# Fitting a nanobody to a TonB family protein

The surface this nanobody covers is built from helix, strand and loop, and it mixes charged side chains, nonpolar patches and exposed backbone. It belongs to a TonB family protein from Morganellaceae. The complexes described here are computer models, and every binding outcome is a prediction drawn from them, not a measurement.

Target sequence: MKAEEQESEKSRSSAAPTTSSAKANNVTARTAASYESNSDAIADAKAVWQAEVTGHLNRYKKYPDDAQRRKRTGRPMVKFTVNQLGAVLDSELTRRSGTNSLDREARMVLERSQPLPKPPDVILTHGRITVELPIDFYLSQ

Starting nanobody: DVQLQESGGGLVQAGGSLRLSCAASGSISSFALVGWWRQAPGKEREFVARILDDGATTLADSVKGRFTISIDSAENTLALQMNRLKPEDTAVYYCFALSDRRYWGQGTQVTVSS

Co-folded model of the target and the binder:
């Protein structure tokens, strides 16, 4: 029962005479695995969506000039609610970076980047999802 | 203290065009971004288009190729040119501006009849 998520490499043996059975078996195996992994599949979908959001925010993030000039870095955390169309309905800074301009940008990037990638329906509750993510500000060496 | 006022909405036949305008009480160039959202009855508010303070524009996939967003600096207005309108474009259109907070206009109705 565990790891079965197994995906294996595959090449399944072509000697199996059940090519259509292999497809049926594959569907049956996914159905059985999905019984144990529905919550895993939802968690995977949430993680994929959060990664898409993080990449999206990184494209719109702007390093504040004063913070860059003063070589300030940090990882403020923002908690925000997104609807099924990717609109940001509410946001809150939940961890300060120690630098006001970085904190302000962490909230501003959520607004500037709307709409966010649409969350898949399976992770929504009443058409919404609330997440908390860091906004990373670091400088290259 | 910022006021946004939309105009230019109305009834139009499918395939037609409308131009929306949004007047701002402050300088439009002072915002981090300006744009348009829309909301049809019974649906969530939907992004349409925006211009960032560096001039970069983004349009929703559903309106790319049909809508154009622009700023008229002389009139201090934000415009949305809507061409090849479809019944699915029927909505209240809201002007939106962002500085340290969100500002919304009152909305203007666009109705596209088939």
């Amino acid at each position: 029962m565990k790891a079965e998520e197994q995906e294996s490499e595959k090449s399944r043996s072509s000697a199996a005479p059940t090519t259509s059975s292999a497809k049926a078996n594959n569907v049956t195996a996914r159905t059985a695995a999905s019984y144990e992994s529905n919550s895993d599949a939802i968690a995977d979908a949430k993680a994929v969506w959060q990664a898409e959001v993080t990449g999206h925010l990184n494209r719109y993030k702007k390093y504040p000039d004063d913070a860059q000039r003063r070589k300030r870095t940090g990882r403020p955390m923002v908690k925000f609610t997104v609807n099924q169309l990717g609109a940001v309905l509410d946001s809150e800074l939940t961890r300060r970076s120690g630098t006001n301009s970085l904190d302000r940008e962490a909230r501003m990037v959520l607004e500037r980047s709307q709409p966010l990638p649409k969350p898949p329906d399976v992770i929504l509750t009443h058409g919404r999802i609330t997440v908390e993510l860091p906004i990373d500000f670091y400088l290259s060496q | 203290d910022v006021q946004l006022q939309e105009s230019g909405g109305g009834l139009v036949q499918a395939g037609g065009s409308l131009r929306l305008s949004c007047a701002a009480s402050g300088s439009i160039s002072s915002f981090a971004l300006v744009g348009w959202w829309r909301q049809a009855p019974g649906k969530e508010r939907e992004f349409v288009a925006r211009i960032l303070d560096d001039g970069a524009t983004t349009l929703a996939d559903s309106v790319k190729g049909r809508f154009t967003i622009s700023i008229d600096s002389a009139e201090n207005t934000l415009a949305l040119q809507m061409n090849r309108l479809k019944p699915e474009d029927t909505a209240v259109y809201y002007c939106f501006a962002l500085s340290d907070r969100r500002y919304w206009g009152q909305g203007t109705q666009v109705t596209v009849s088939s």

Residues are numbered sequentially along each chain, without an antibody numbering scheme. The binder's three variable loops are CDR1, CDR2 and CDR3. Each variant is compared with its parent, the best design up to that point.

## 1. Asp54Pro

Q: What happens when Asp54, in the binder's CDR2, becomes proline?

A: The mutation is expected to reduce affinity sharply. Asp54 only grazes target Lys62, yet with proline the model finds no reliable binding position. Proline removes a negative charge near that lysine and constrains the backbone, and either effect could be responsible.

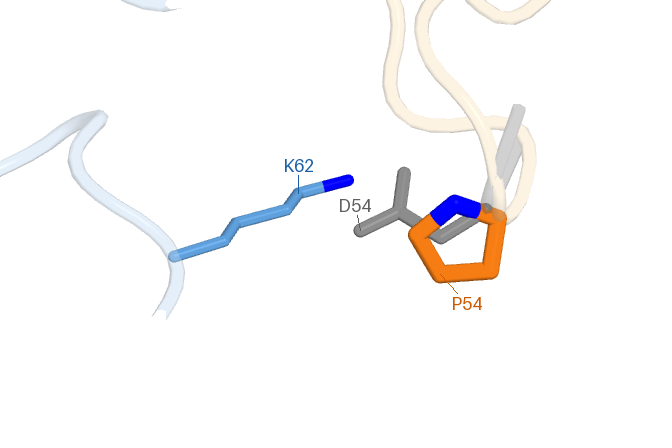
Asp54Pro near target Lys62, with the variant laid onto the parent's pose; the old side chain is gray, the new one orange and the target's residues blue. In every panel, a dashed line is a polar contact in that particular model; the discussion ignores those that don't recur across predictions.

## 2. Phe96Leu

Q: How does the binder fare with leucine in place of Phe96 in CDR3?

A: This variant is expected to be a weaker binder. Phe96 lies at the edge of contact with target Glu111, and with leucine the docking becomes uncertain. So slight a contact explains little, though the ring may help support CDR3.

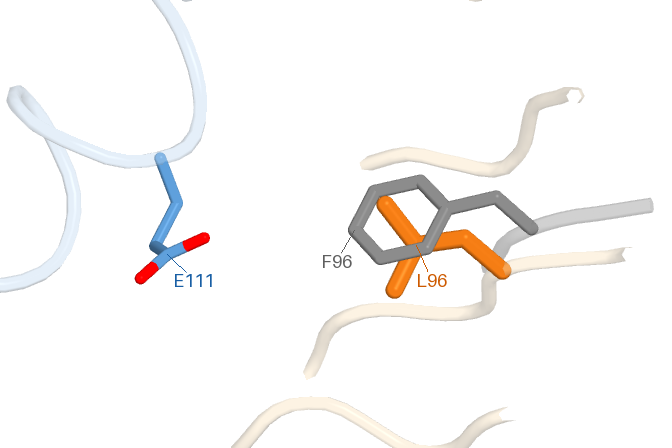
Phe96Leu beside target Glu111.

## 3. Arg102Glu

Q: What does reversing the charge of CDR3's Arg102 do?

A: The modelled interface deteriorates severely. Arg102 packs against target Glu111, forms a salt bridge with it and hydrogen-bonds to the backbone of target Val88. The glutamate variant has no dependable placement, probably because it cannot donate that hydrogen bond and brings like charges together.

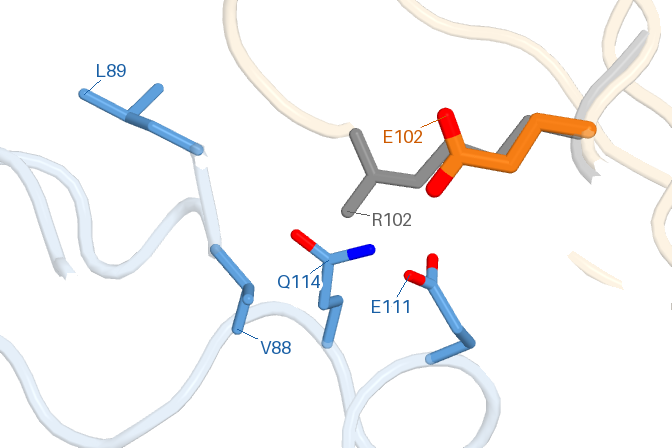
Arg102Glu laid onto the parent's pose, with target Val88, Leu89, Glu111 and Gln114.

## 4. Ser99Val

Q: What follows from exchanging Ser99 in CDR3 for valine?

A: The modelled interaction gets weaker. Ser99 just brushes target Met108, and the valine variant does not settle into a trustworthy pose. The contacts offer no clear cause, but a branched, nonpolar side chain may suit this loop poorly.

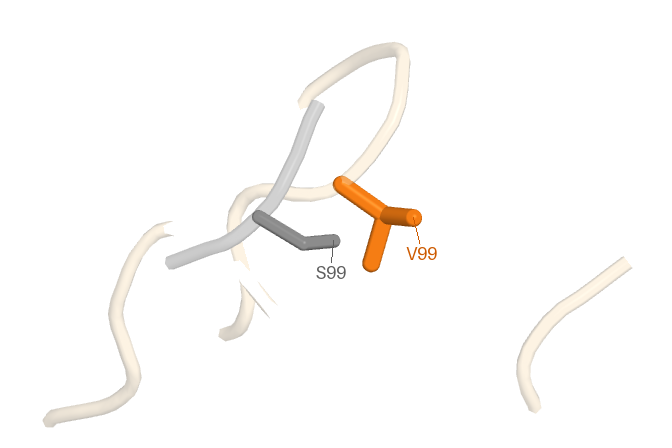
Ser99Val, with no target residue close enough to be drawn.

## 5. Phe96Tyr

Q: What is the effect of adding a hydroxyl to the ring of binder Phe96?

A: Phe96Tyr is expected to enhance affinity. Where phenylalanine hardly reaches target Glu111, tyrosine forms a hydrogen bond with it. The hydroxyl is a natural donor for a carboxylate, and the ring is retained. This variant becomes the parent.

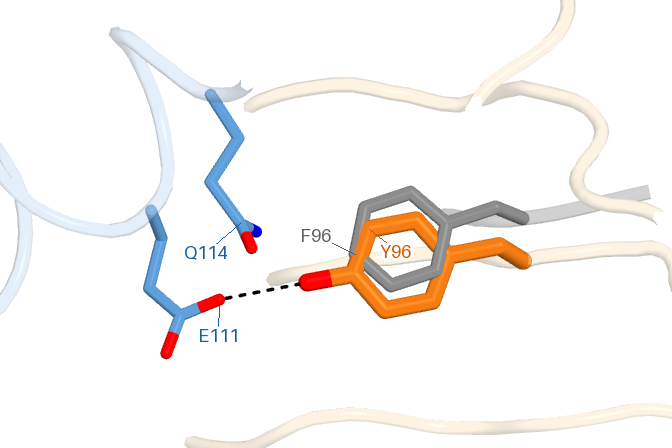
Phe96Tyr with target Glu111 and Gln114.

## 6. Ala32Val

Q: How does the interface respond when Ala32 in CDR1 grows to valine?

A: A much weaker binder is expected. Ala32 makes glancing contact with target Met108, while Val32 holds no consistent contact with the target. The extra bulk may be awkward in this parent, although the contacts do not account for so large a loss.

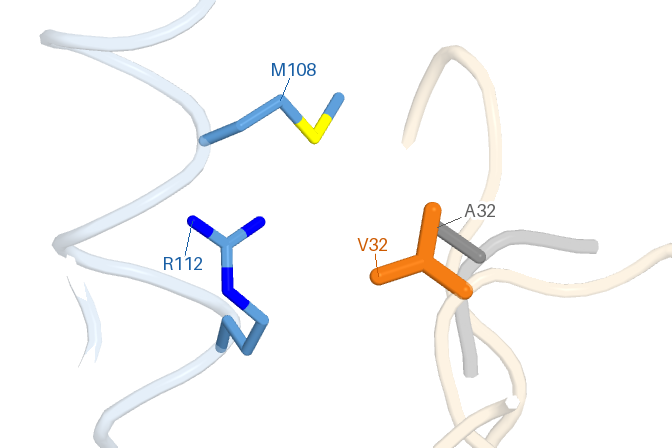
Ala32Val with target Met108 and Arg112.

## 7. Leu98Tyr

Q: What changes when tyrosine replaces Leu98 in CDR3?

A: The modelled interface improves. Both side chains rest against target Met108 and Glu111, but the surroundings adjust. Binder Leu33 now also lies against those residues, and binder Arg102 adds a hydrogen bond to the backbone of target Leu89. Meanwhile, binder Arg50 loses its hydrogen bond to target Tyr60, and binder Asp53 loses its salt bridge to target Lys62.

The broad ring may seat the binder better along the helix, outweighing those losses. The new parent carries Tyr96 and Tyr98.

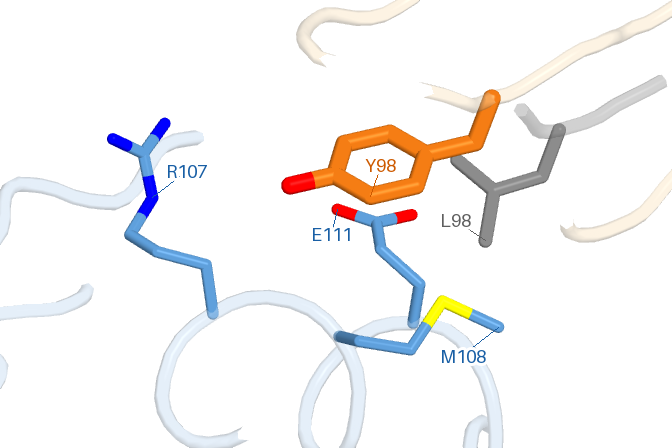
Leu98Tyr with target Arg107, Met108 and Glu111.

## 8. Ala32Val with Tyr98 present

Q: What does Ala32Val do in this parent?

A: Predicted affinity stays about the same. Ala32 now sits against target Met108, and valine does likewise, though neighboring binder Leu33 loses touch with that methionine. The contrast with variant 6 shows that a mutation's effect can depend on the rest of the binder. The parent keeps Ala32.

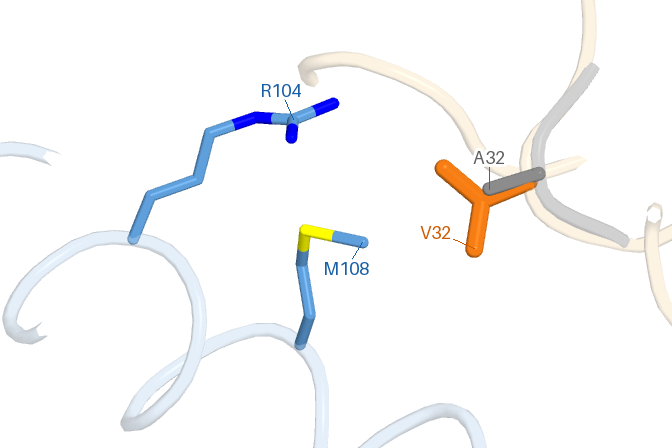
Ala32Val with target Arg104 and Met108, the old binder laid onto the new pose.

## 9. Tyr96Leu

Q: How does leucine compare with tyrosine at binder position 96?

A: Tyr96Leu is expected to reduce affinity. The hydrogen bond to target Glu111 disappears, and leucine makes no lasting contact in its place. Together with variants 2 and 5, this suggests that both the ring and its hydroxyl contribute.

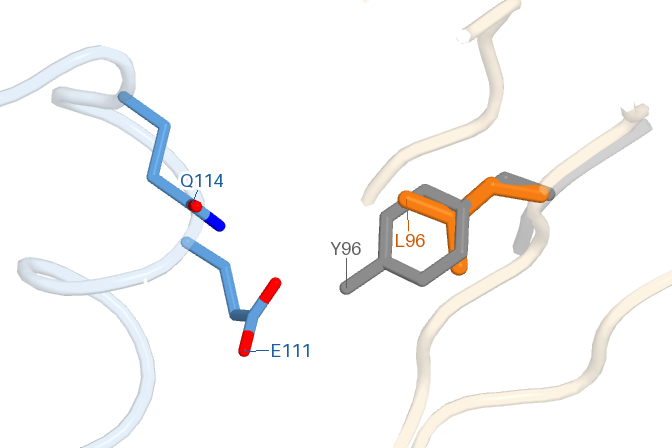
Tyr96Leu with target Glu111 and Gln114.

## 10. Leu33Val

Q: What comes of shortening Leu33 in CDR1 to valine?

A: The modelled interaction weakens. Leucine lies against target Met108 and Glu111, whereas valine reaches only Glu111. Binder Arg50 also loses its hydrogen bond to the backbone of target Gln114. Salt bridges appear from binder Asp53 to target Lys62 and from binder Asp61 to target Lys118, but they apparently do not compensate.

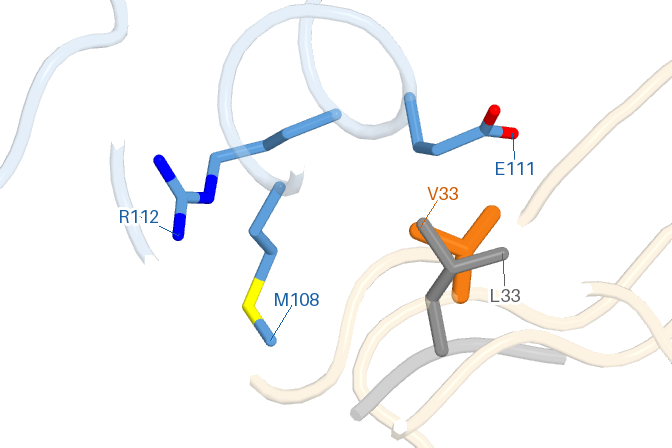
Leu33Val with target Met108, Glu111 and Arg112.

## 11. Leu33Tyr

Q: And if binder Leu33 becomes tyrosine?

A: The modelled interface probably deteriorates, though this result is less certain. Tyrosine keeps the contact with target Glu111 but trades Met108 for Arg112. The hydrogen bond from binder Arg50 to target Tyr60 returns, as does the salt bridge from binder Asp53 to target Lys62.

Both replacements for Leu33 lose Met108, which hints that leucine's shape fits best. That contact is unlikely to be the whole explanation, since variant 8 loses it at no evident cost.

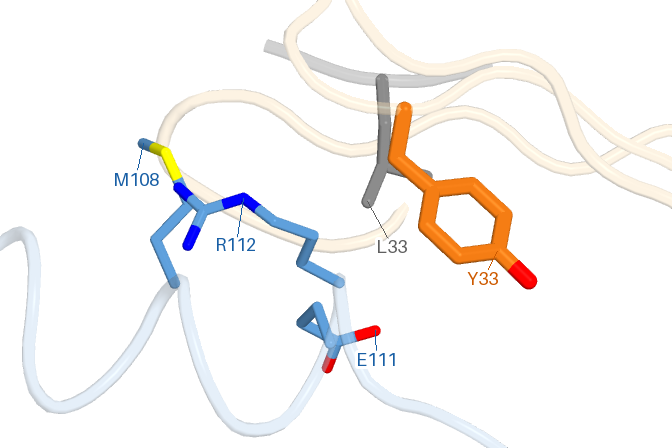
Leu33Tyr with target Met108, Glu111 and Arg112.

## 12. Arg50Trp

Q: What happens when tryptophan takes the place of Arg50 in CDR2?

A: A large drop in affinity is expected. Arg50 lies against target Arg112 and hydrogen-bonds to the backbone of Arg112 and Gln114. Tryptophan merely leans on Gln114. Its rigid ring seems unable to reproduce the bonds that arginine's long, flexible side chain makes to backbone carbonyls.

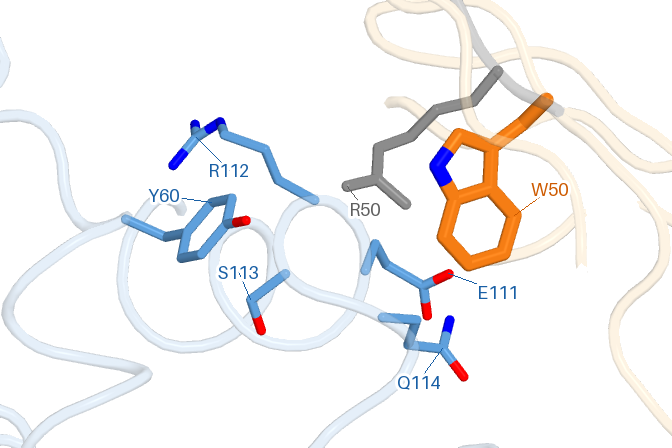
Arg50Trp with target Tyr60, Glu111, Arg112, Ser113 and Gln114.

## 13. Arg50Asp

Q: How does aspartate behave at binder position 50?

A: The modelled interaction gets much weaker. Arginine's backbone hydrogen bonds and its contact with target Arg112 give way to a faint touch on target Glu111. Aspartate is short, and its carboxylate has no hydrogen to donate to a carbonyl.

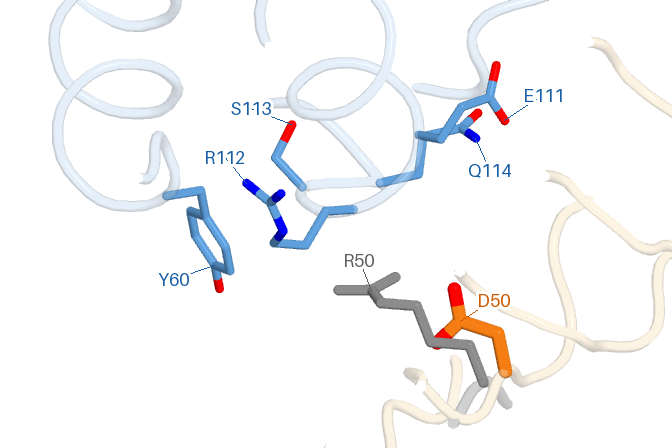
Arg50Asp with target Tyr60, Glu111, Arg112, Ser113 and Gln114.

## 14. Arg50Glu

Q: What about glutamate, one carbon longer than aspartate, in place of binder Arg50?

A: This variant is expected to be a far weaker binder than the parent. Glutamate keeps contact with target Arg112, and binder Phe47 gains contact with target Gln114, but the backbone hydrogen bonds are gone. Every replacement tried here loses those bonds, so they are the likeliest reason arginine is favored.

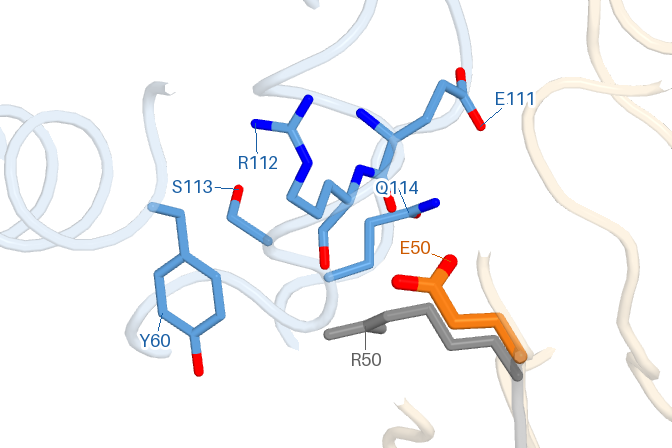
Arg50Glu with target Tyr60, Glu111, Arg112, Ser113 and Gln114.

## 15. Leu52Asp

Q: What results from changing Leu52 in CDR2 to aspartate?

A: The mutation is expected to enhance affinity. Leucine rests on target Arg112, while aspartate forms a salt bridge with target Lys62. Binder Asp53 regains its own bridge to Lys62, and binder Leu33 picks up contact with Arg112. The loop appears to gain charge pairing while Leu33 covers the packing that is given up. This mutation is kept.

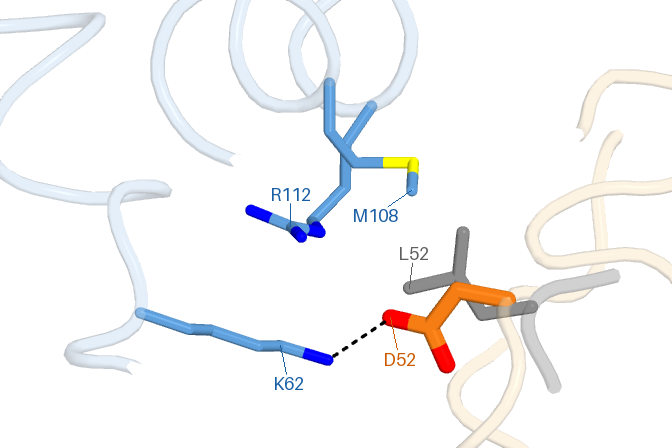
Leu52Asp with target Lys62, Met108 and Arg112.

## The final design

The best design overall combines Leu52Asp, Phe96Tyr and Leu98Tyr. It is expected to be a much stronger binder than the starting nanobody, and its interface is modelled with confidence.

Final nanobody: DVQLQESGGGLVQAGGSLRLSCAASGSISSFALVGWWRQAPGKEREFVARIDDDGATTLADSVKGRFTISIDSAENTLALQMNRLKPEDTAVYYCYAYSDRRYWGQGTQVTVSS

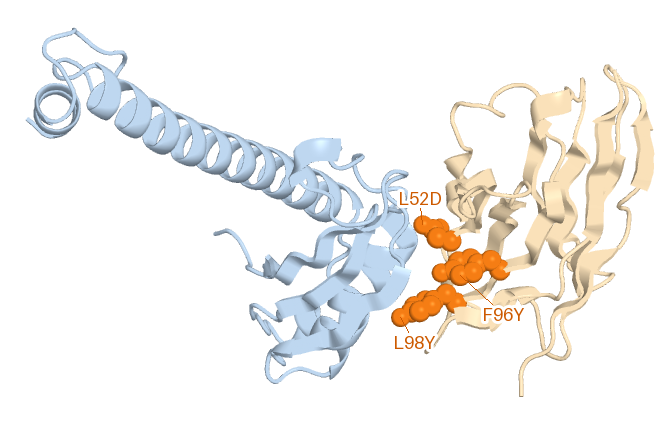
The whole final complex, with the target pale blue, the binder pale orange and the side chains that differ from the start shown as orange spheres.

## What this target wants from a binder

The predictions favor hydrogen-bond donors facing the target's Glu111 and exposed backbone. Binder Arg50 bonds to the backbone of Arg112 and Gln114, binder Arg102 pairs with Glu111 and bonds to the backbone of Val88 and Leu89, and binder Tyr96 offers its hydroxyl to Glu111.

Along the target helix bearing Met108, Glu111 and Arg112, they favor tyrosine at binder position 98 and leucine at 33. Near target Lys62 they favor negative charge, supplied by binder Asp52, Asp53 and Asp54, all of which form salt bridges with it in the final model. In the binder's framework, Trp37 lies against target Ala87 and Gln114, and Phe47 against target Pro115, though neither is varied here.

The predictions argue against acids at binder position 50, glutamate at 102, tryptophan at 50, proline at 54, leucine at 96, and valine at 33 or 99. Tyrosine at 33 is probably unfavorable too, and valine at 32 is at best neutral.